# Substitutions in a minibinder against bacterial dihydrofolate reductase

The target is bacterial dihydrofolate reductase.

Target sequence: MTDIVFYLARATNGVIGVDGDLPWRIPADLKRFKAMTLGKPMVMGRKTFVSFPAPLPGRRHIVLTRDRSWSADGAEVAHTREEALALAGDVPEVAVIGGAEVFALFLNAATRIELTEVHATPTGDAVVPPFEGWREAAREDHDGYSFVTLVRG

Starting binder sequence: MSEELRRRLREAGEEEAREYGGSPKVVERFMRIAEKFVERRLPERVKNDDDLIRLMRRFFPFLEDDDDDD

Folding the sequences together gives this model.
């Protein structure tokens, strides 16, 4: 069975690392994100995809959008969660990388969350609420941030 | 793209290469991606050159030498 895994960084006040501006710079988080998603299909919203100057090397980009006429080089386009999972195919893991609407769409099917807790309260325009009903399975604390693995109950 | 923006982007790419261990080839790939990126419709949140440079810096760690992209 395919695991659906969320990858996101989230500040204490709920602000997530989204397209546009991050009020933090954590090189270790970017290295971790790169390593954990390499070779996996990634599911994301259009705003997230277009924020990339180019598709991320070594991984597939499955882009969810309501616009049935939209296409882009490097994107496999889906219009429903079911279509996105069908495009991903028979794989061990599908990475869901945002934004907030896409996380909400996949939350009830997700089996693991790889969360970077950012120990700050920045101003930001995209927010994800706490993940209710999830259990902390692992934690690695660092100065100003923590890597946290959440699993179902 | 203006000559000043091109200069600032190259400086940014070279700084990131020093930090993440990129070759001159990776910096040139960074510059090519930036040239193509400014030619398309930029995201609404990219309101000025500083926003563009910030976006490109965040993207740098994903770049590697790759024969398929040359």
């Amino acid at each position: 069975m395919t695991d659906i895994v969320f990858y996101l960084a989230r500040a204490t006040n709920g602000v997530i690392g989204v397209d546009g501006d991050l009020p933090w710079r954590i090189p270790a988080d970017l290295k971790r994100f790169k390593a954990m998603t390499l070779g996996k299909p990634m599911v994301m919203g259009r705003k997230t995809f277009v924020s990339f100057p180019a598709p991320l090397p070594g991984r597939r980009h499955i882009v969810l959008t309501r616009d049935r006429s939209w296409s882009a080089d490097g994107a496999e386009v889906a219009h429903t969660r079911e279509e996105a999972l069908a495009l991903a195919g028979d794989v061990p893991e599908v990475a869901v990388i945002g934004g907030a609407e896409v996380f909400a769409l996949f939350l009830n099917a997700a089996t693991r969350i790889e969360l970077t807790e950012v120990h700050a309260t920045p101003t930001g325009d995209a927010v994800v609420p706490p993940f209710e009903g999830w259990r902390e399975a692992a934690r690695e604390d660092h100065d100003g941030y923590s890597f946290v693995t959440l699993v179902r109950g | 793209m203006s000559e000043e923006l091109r200069r600032r982007l190259r400086e940014a790419g070279e700084e990131e290469a020093r930090e993440y261990g990129g070759s001159p080839k990776v910096v040139e790939r960074f510059m090519r991606i930036a040239e193509k990126f400014v030619e398309r419709r930029l995201p609404e949140r990219v309101k000025n050159d500083d926003d563009l440079i910030r976006l490109m810096r965040r993207f740098f760690p994903f770049l590697e030498d790759d024969d398929d992209d040359d």

All structures and binding outcomes described here are computed predictions, and none comes from measurement.

## Methionine 56 to isoleucine

Changing binder methionine 56 to isoleucine sharply lowers predicted affinity relative to the starting design, which remains the running best. Met56, in helix 3, rests against target Pro53, whereas the mutant cannot be placed reliably on the target. A shorter, β-branched side chain may fit poorly where flexible methionine sits.

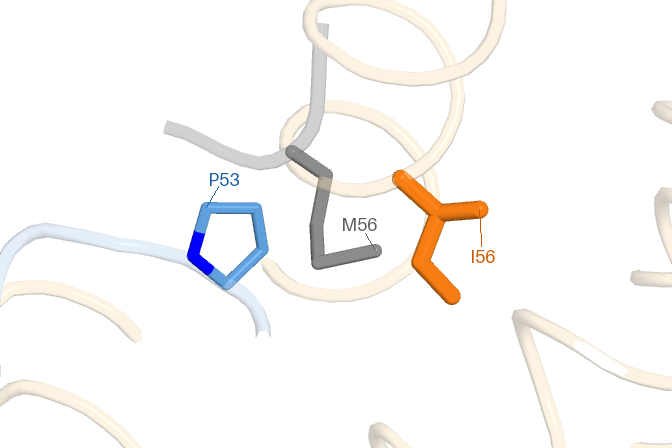
Methionine 56 to isoleucine beside target Pro53, with the old side chain in gray, the new one in orange and the target in blue. Only one of the repeated predictions is pictured each time, with dashes for its possible hydrogen bonds; a bond that most other predictions lack is treated as absent in the text.

## Glutamate 16 to glutamine and phenylalanine 37 to valine

Together, glutamate 16 to glutamine and phenylalanine 37 to valine are predicted to destabilize the complex, and neither is kept. In helix 1, neutral Gln16 loses the salt bridge to target Arg25. In helix 2, the smaller Val37 still meets target Pro53. The binder shifts, and its Arg40 loses hydrogen bonds to the backbone of target Val50 and Phe52. Either substitution could be responsible.

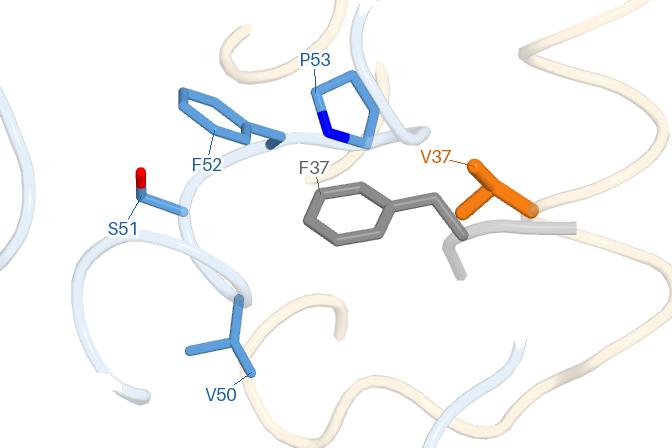
Phenylalanine 37 to valine, with target Val50, Ser51, Phe52 and Pro53.

## Leucine 55 to alanine and arginine 58 to aspartate

Predicted affinity increases with leucine 55 to alanine and arginine 58 to aspartate, and this helix 3 mutant becomes the running best. Arg58 hydrogen-bonds to the backbone of target Gly20 and touches Asp21. Asp58 instead forms a salt bridge with target Arg25, although it lies near the like charge of Asp21. Position 55 only grazes the target with either side chain. The new charge pair may help, but the two substitutions are not separated here.

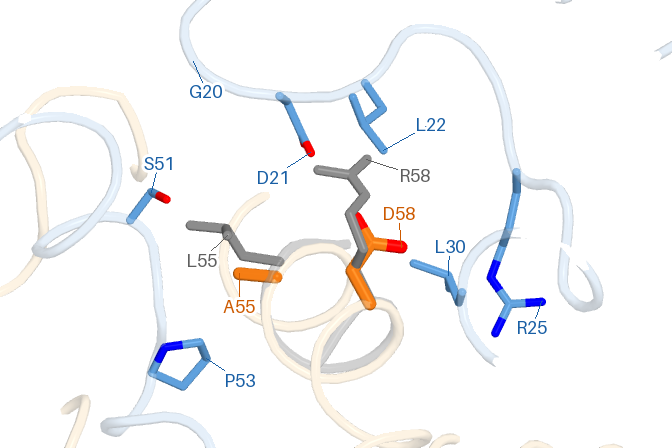
Arginine 58 to aspartate and leucine 55 to alanine, with target residues including Gly20, Asp21, Arg25 and Pro53.

## Glutamate 16 to aspartate and methionine 56 to phenylalanine

The mutant combining glutamate 16 to aspartate with methionine 56 to phenylalanine scores far below the running best and is dropped. Asp16 preserves the salt bridge to target Arg25, and Phe56 still lies against target Pro53, so these contacts do not explain the loss. Binder Arg57 now approaches target Arg25. That repulsion or the bulk of the new ring may contribute.

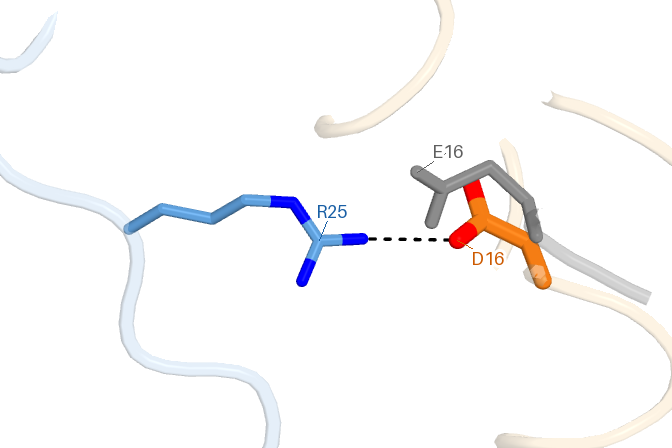
Glutamate 16 to aspartate, with target Arg25.

## Tyrosine 20 to arginine and alanine 55 to leucine

Tyrosine 20 to arginine with alanine 55 to leucine leaves predicted affinity about the same, so the running best stands. In helix 1, Arg20 gives up the tyrosine's contact with target Pro27 and brings positive charge near target Arg25, which loses its salt bridge to binder Glu16. Leu55 makes fuller contact with target Pro53. Opposing effects may cancel.

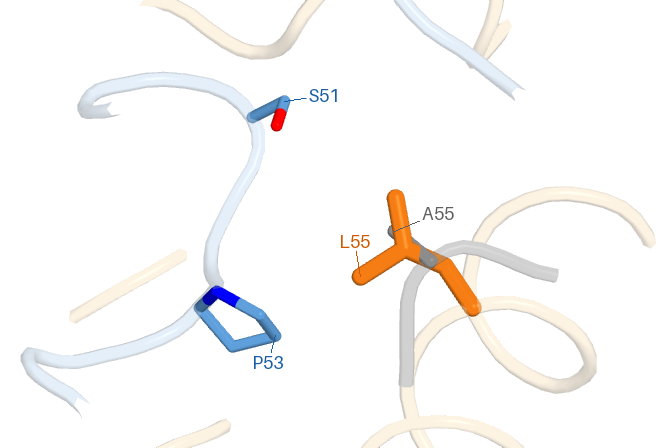
Alanine 55 to leucine, with target Ser51 and Pro53.

## Glutamate 19 to tyrosine

With glutamate 19 to tyrosine, the binder scores level with the running best, and the substitution is not retained. Glu19 only brushes target Pro27, while the tyrosine ring settles against it. This and several new contacts elsewhere bring no evident predicted benefit.

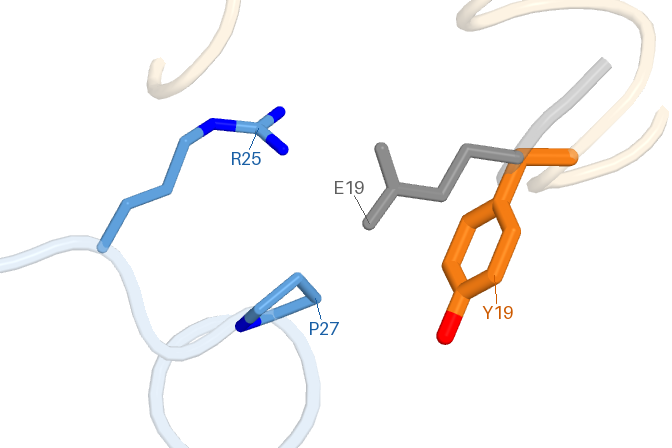
Glutamate 19 to tyrosine, with target Arg25 and Pro27.

## Proline 61 to leucine

Proline 61 to leucine is predicted to stabilize the complex and is carried forward. Leu61, in helix 3, retains the contact with target Leu30 and the backbone hydrogen bond to target Lys34, and also reaches Pro27. Binder Tyr20 gains contact with target Lys31. Leucine probably covers more of this target helix's nonpolar surface, and removing proline may also favor the binder's own helix.

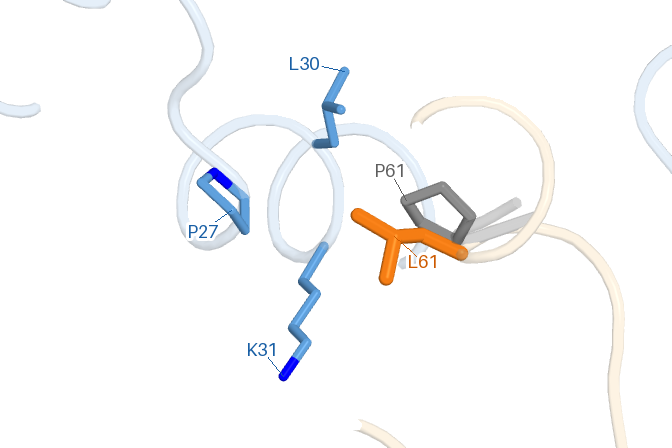
Proline 61 to leucine, with target Pro27, Leu30 and Lys31.

## Tyrosine 20 to glutamate

Predicted affinity is much lower with tyrosine 20 to glutamate, which is discarded. Tyr20 leans on target Lys31, but Glu20 finds no lasting partner despite its complementary charge. Binder Ile33 and Met56 also lose contact with target Pro53. The position may need a side chain large enough to reach the target more than it needs a negative charge.

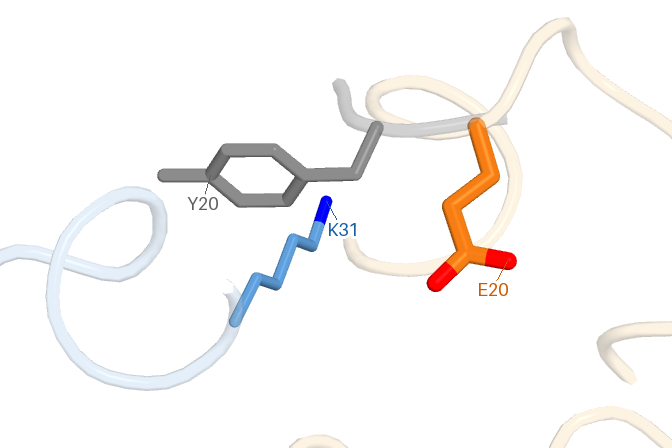
Tyrosine 20 to glutamate near target Lys31, with the old binder superimposed on the new pose.

## Tyrosine 20 to glutamate and arginine 40 to lysine

Pairing tyrosine 20 to glutamate with arginine 40 to lysine is predicted to destabilize the complex severely, and the pair is not kept. In the running best, loop residue Arg40 hydrogen-bonds to the backbone of target Phe52 and Pro53. The mutant has no dependable binding geometry. Because Glu20 alone causes a large predicted loss, the lysine's share is unclear.

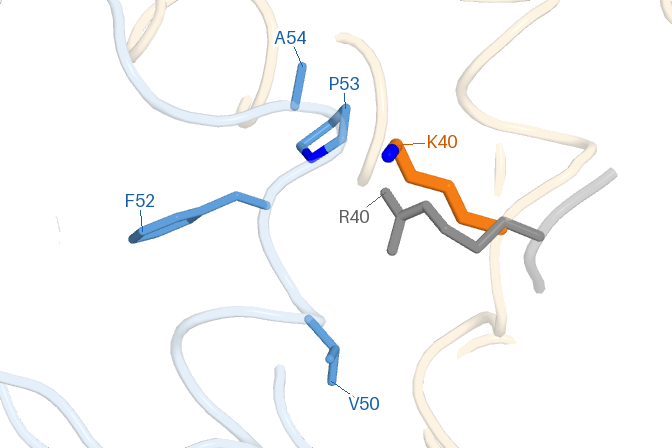
Arginine 40 to lysine, with the mutant superimposed on the earlier pose beside target Val50, Phe52, Pro53 and Ala54.

## Arginine 45 to leucine

Arginine 45 to leucine makes little difference to predicted affinity, and the running best is unchanged. The loop arginine hydrogen-bonds to the backbone of target Gly20 and pairs with Asp21. Leucine instead lies against target Lys47 and Val50, apparently trading polar contacts for nonpolar ones of similar value.

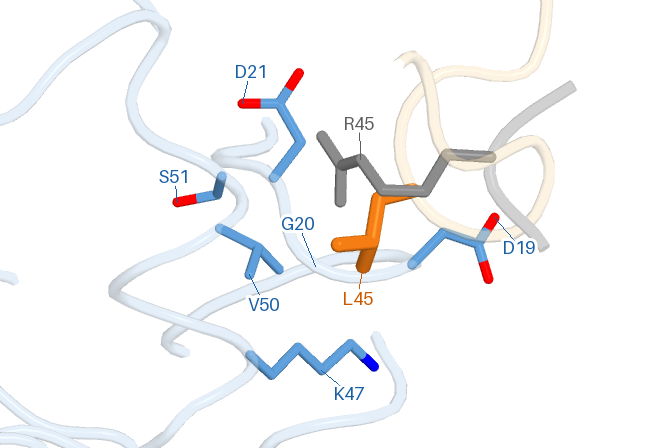
Arginine 45 to leucine, with target residues including Gly20, Asp21, Lys47 and Val50.

## Phenylalanine 59 to glutamate

Predicted affinity decreases steeply with phenylalanine 59 to glutamate, so phenylalanine stays. Its ring, on helix 3, nestles against target Pro53, Ala54 and Leu56, while the mutant's placement is uncertain. Glutamate probably both removes this packing and presents a charge to a nonpolar patch.

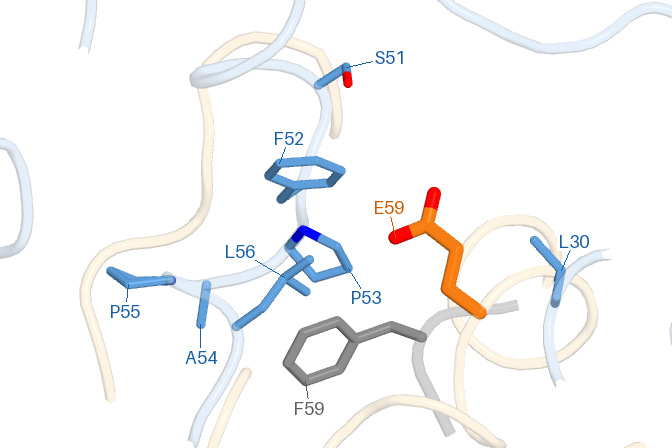
Phenylalanine 59 to glutamate, with target Leu30 and Ser51 through Leu56.

## Phenylalanine 59 to tyrosine

The phenylalanine 59 to tyrosine mutant scores far below the running best and is set aside. Tyrosine adds only a hydroxyl to the ring facing target Pro53, Ala54 and Leu56, yet no reliable complex emerges. The hydroxyl may be hard to accommodate in this particular sequence, but there are no mutant contacts to confirm that.

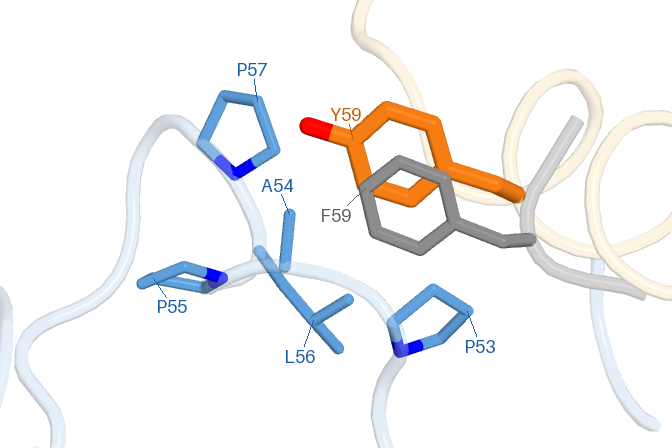
Phenylalanine 59 to tyrosine, with target Pro53 through Pro57.

## Alanine 55 to leucine

On its own, alanine 55 to leucine lowers predicted affinity, and alanine is retained. Leucine presses against target Pro53, which alanine scarcely reaches, so added contact does not explain the result. Crowding is one possibility. The earlier neutral result with Leu55 may reflect compensation by Arg20 or the different residue at position 61.

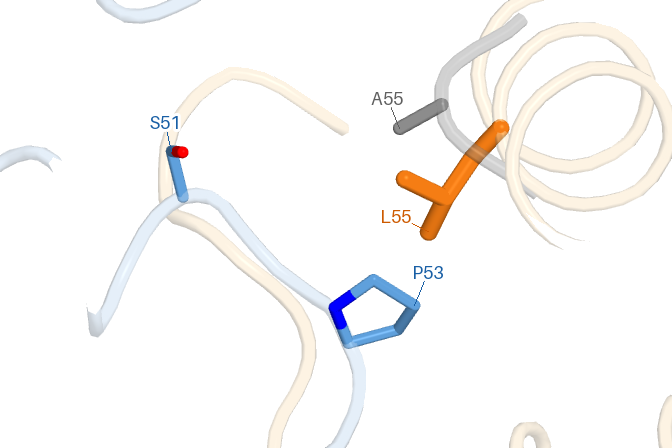
Alanine 55 to leucine beside target Ser51 and Pro53.

## Arginine 45 to alanine and phenylalanine 59 to tyrosine

Predicted affinity is essentially unchanged by arginine 45 to alanine with phenylalanine 59 to tyrosine, and neither is adopted. Ala45 loses the contacts with target Gly20 and Asp21. Tyr59 keeps the ring's packing and adds a hydrogen bond to the backbone of target Pro55. Since Tyr59 alone fares so poorly, removing Arg45 may let the binder adjust to the hydroxyl.

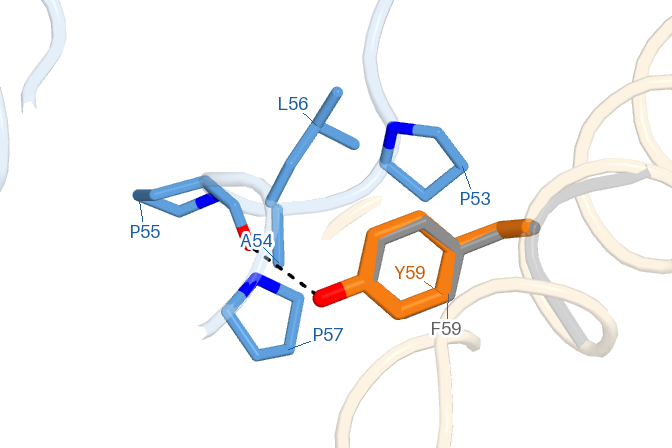
Phenylalanine 59 to tyrosine in the double mutant, with target Pro53 through Pro57.

## Valine 26 to leucine and phenylalanine 60 to tyrosine

The mutant carrying valine 26 to leucine and phenylalanine 60 to tyrosine scores above the running best and replaces it. Neither position, in helices 2 and 3 respectively, touches the target consistently before or after, so contacts do not explain the gain. One or both substitutions may improve the binder's internal packing.

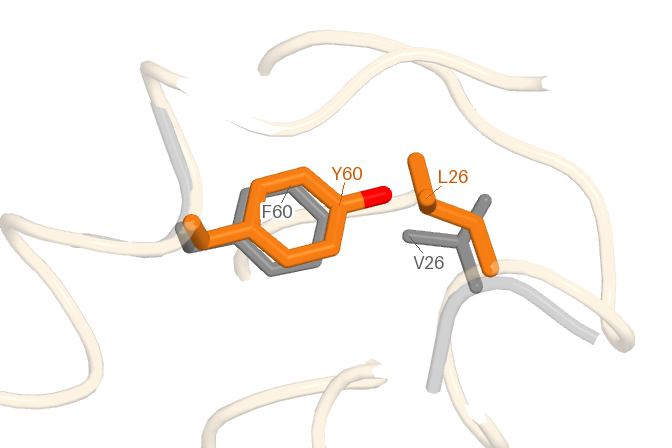
Valine 26 to leucine and phenylalanine 60 to tyrosine, with no target residue close enough to draw.

## Arginine 40 to lysine and arginine 41 to methionine

Arginine 40 to lysine with arginine 41 to methionine decreases predicted affinity, and both arginines stay. Lys40 loses the hydrogen bonds to the backbone of target Val50 and Phe52, and binder Arg45 loses its salt bridge to target Asp21. Position 41 has no persistent target contact in either form. Lysine may be unable to span backbone carbonyls as arginine's guanidinium group can.

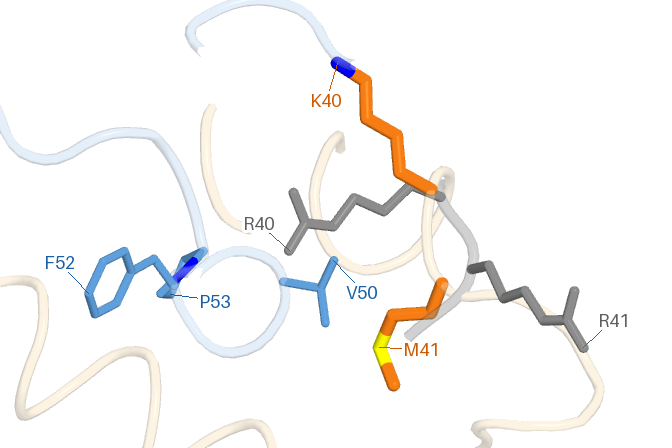
Arginine 40 to lysine and arginine 41 to methionine, with target Val50, Phe52 and Pro53.

## Isoleucine 33 to valine and arginine 40 to lysine

Isoleucine 33 to valine with arginine 40 to lysine is predicted to destabilize the complex, leaving the running best in place. Val33, in helix 2, maintains contact with target Pro53, whereas Lys40 again loses the backbone hydrogen bonds. The repetition implicates lysine, although valine may contribute.

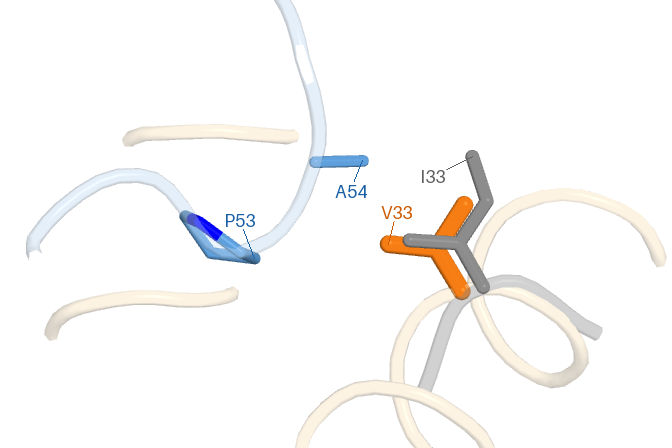
Isoleucine 33 to valine, with target Pro53 and Ala54.

## Arginine 41 to methionine

Alone, arginine 41 to methionine leaves predicted affinity about the same and is not kept. Met41 just skims target Val50. Binder Arg45 again loses its salt bridge to target Asp21, while binder Lys47 gains one. This result points to Lys40 as the likely cause of the loss when the two substitutions are combined.

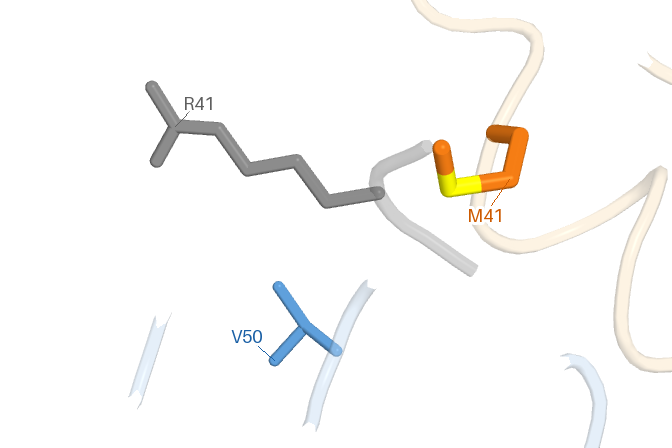
Arginine 41 to methionine near target Val50, with the old binder superimposed on the new pose.

## The final design and what the predictions favor

The overall best design carries valine 26 to leucine, leucine 55 to alanine, arginine 58 to aspartate, phenylalanine 60 to tyrosine and proline 61 to leucine. Its predicted affinity is much higher than that of the starting design, and its interface is modelled with confidence.

Final binder sequence: MSEELRRRLREAGEEEAREYGGSPKLVERFMRIAEKFVERRLPERVKNDDDLIRAMRDFYLFLEDDDDDD

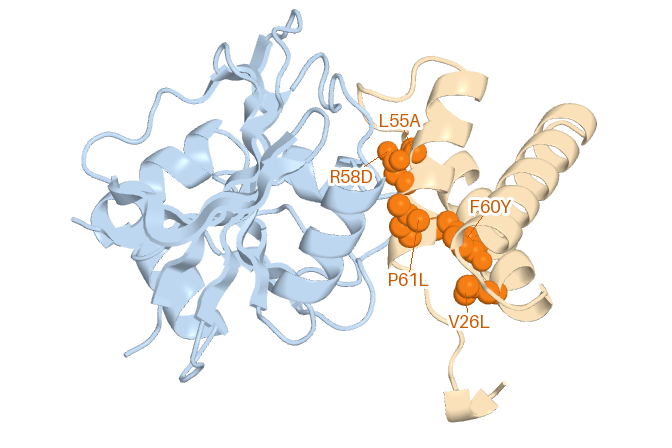
The final complex, with the target in pale blue, the binder in pale orange and side chains that differ from the start as orange spheres.

The predictions favor nonpolar coverage of two target surfaces. Binder Ile33, Phe37, Met56 and Phe59 gather around the target's Pro53 loop, with a small alanine preferred at position 55. Binder Tyr20, Leu61 and Phe62 supply large side chains to the target helix running from Pro27 to Lys34.

Around this packing, the favored design uses Arg40 to hydrogen-bond to the target backbone, acidic Asp58 and Glu64 to pair with target Arg25 and Lys34, and basic Arg54 to pair with target Asp21. Binder positions 19, 41 and 45 tolerate change, and Leu26 and Tyr60 are favored as a pair away from the interface.

The predictions argue against glutamate at binder position 20 or 59, lysine at 40, isoleucine at 56 and, while Arg45 is present, tyrosine at 59.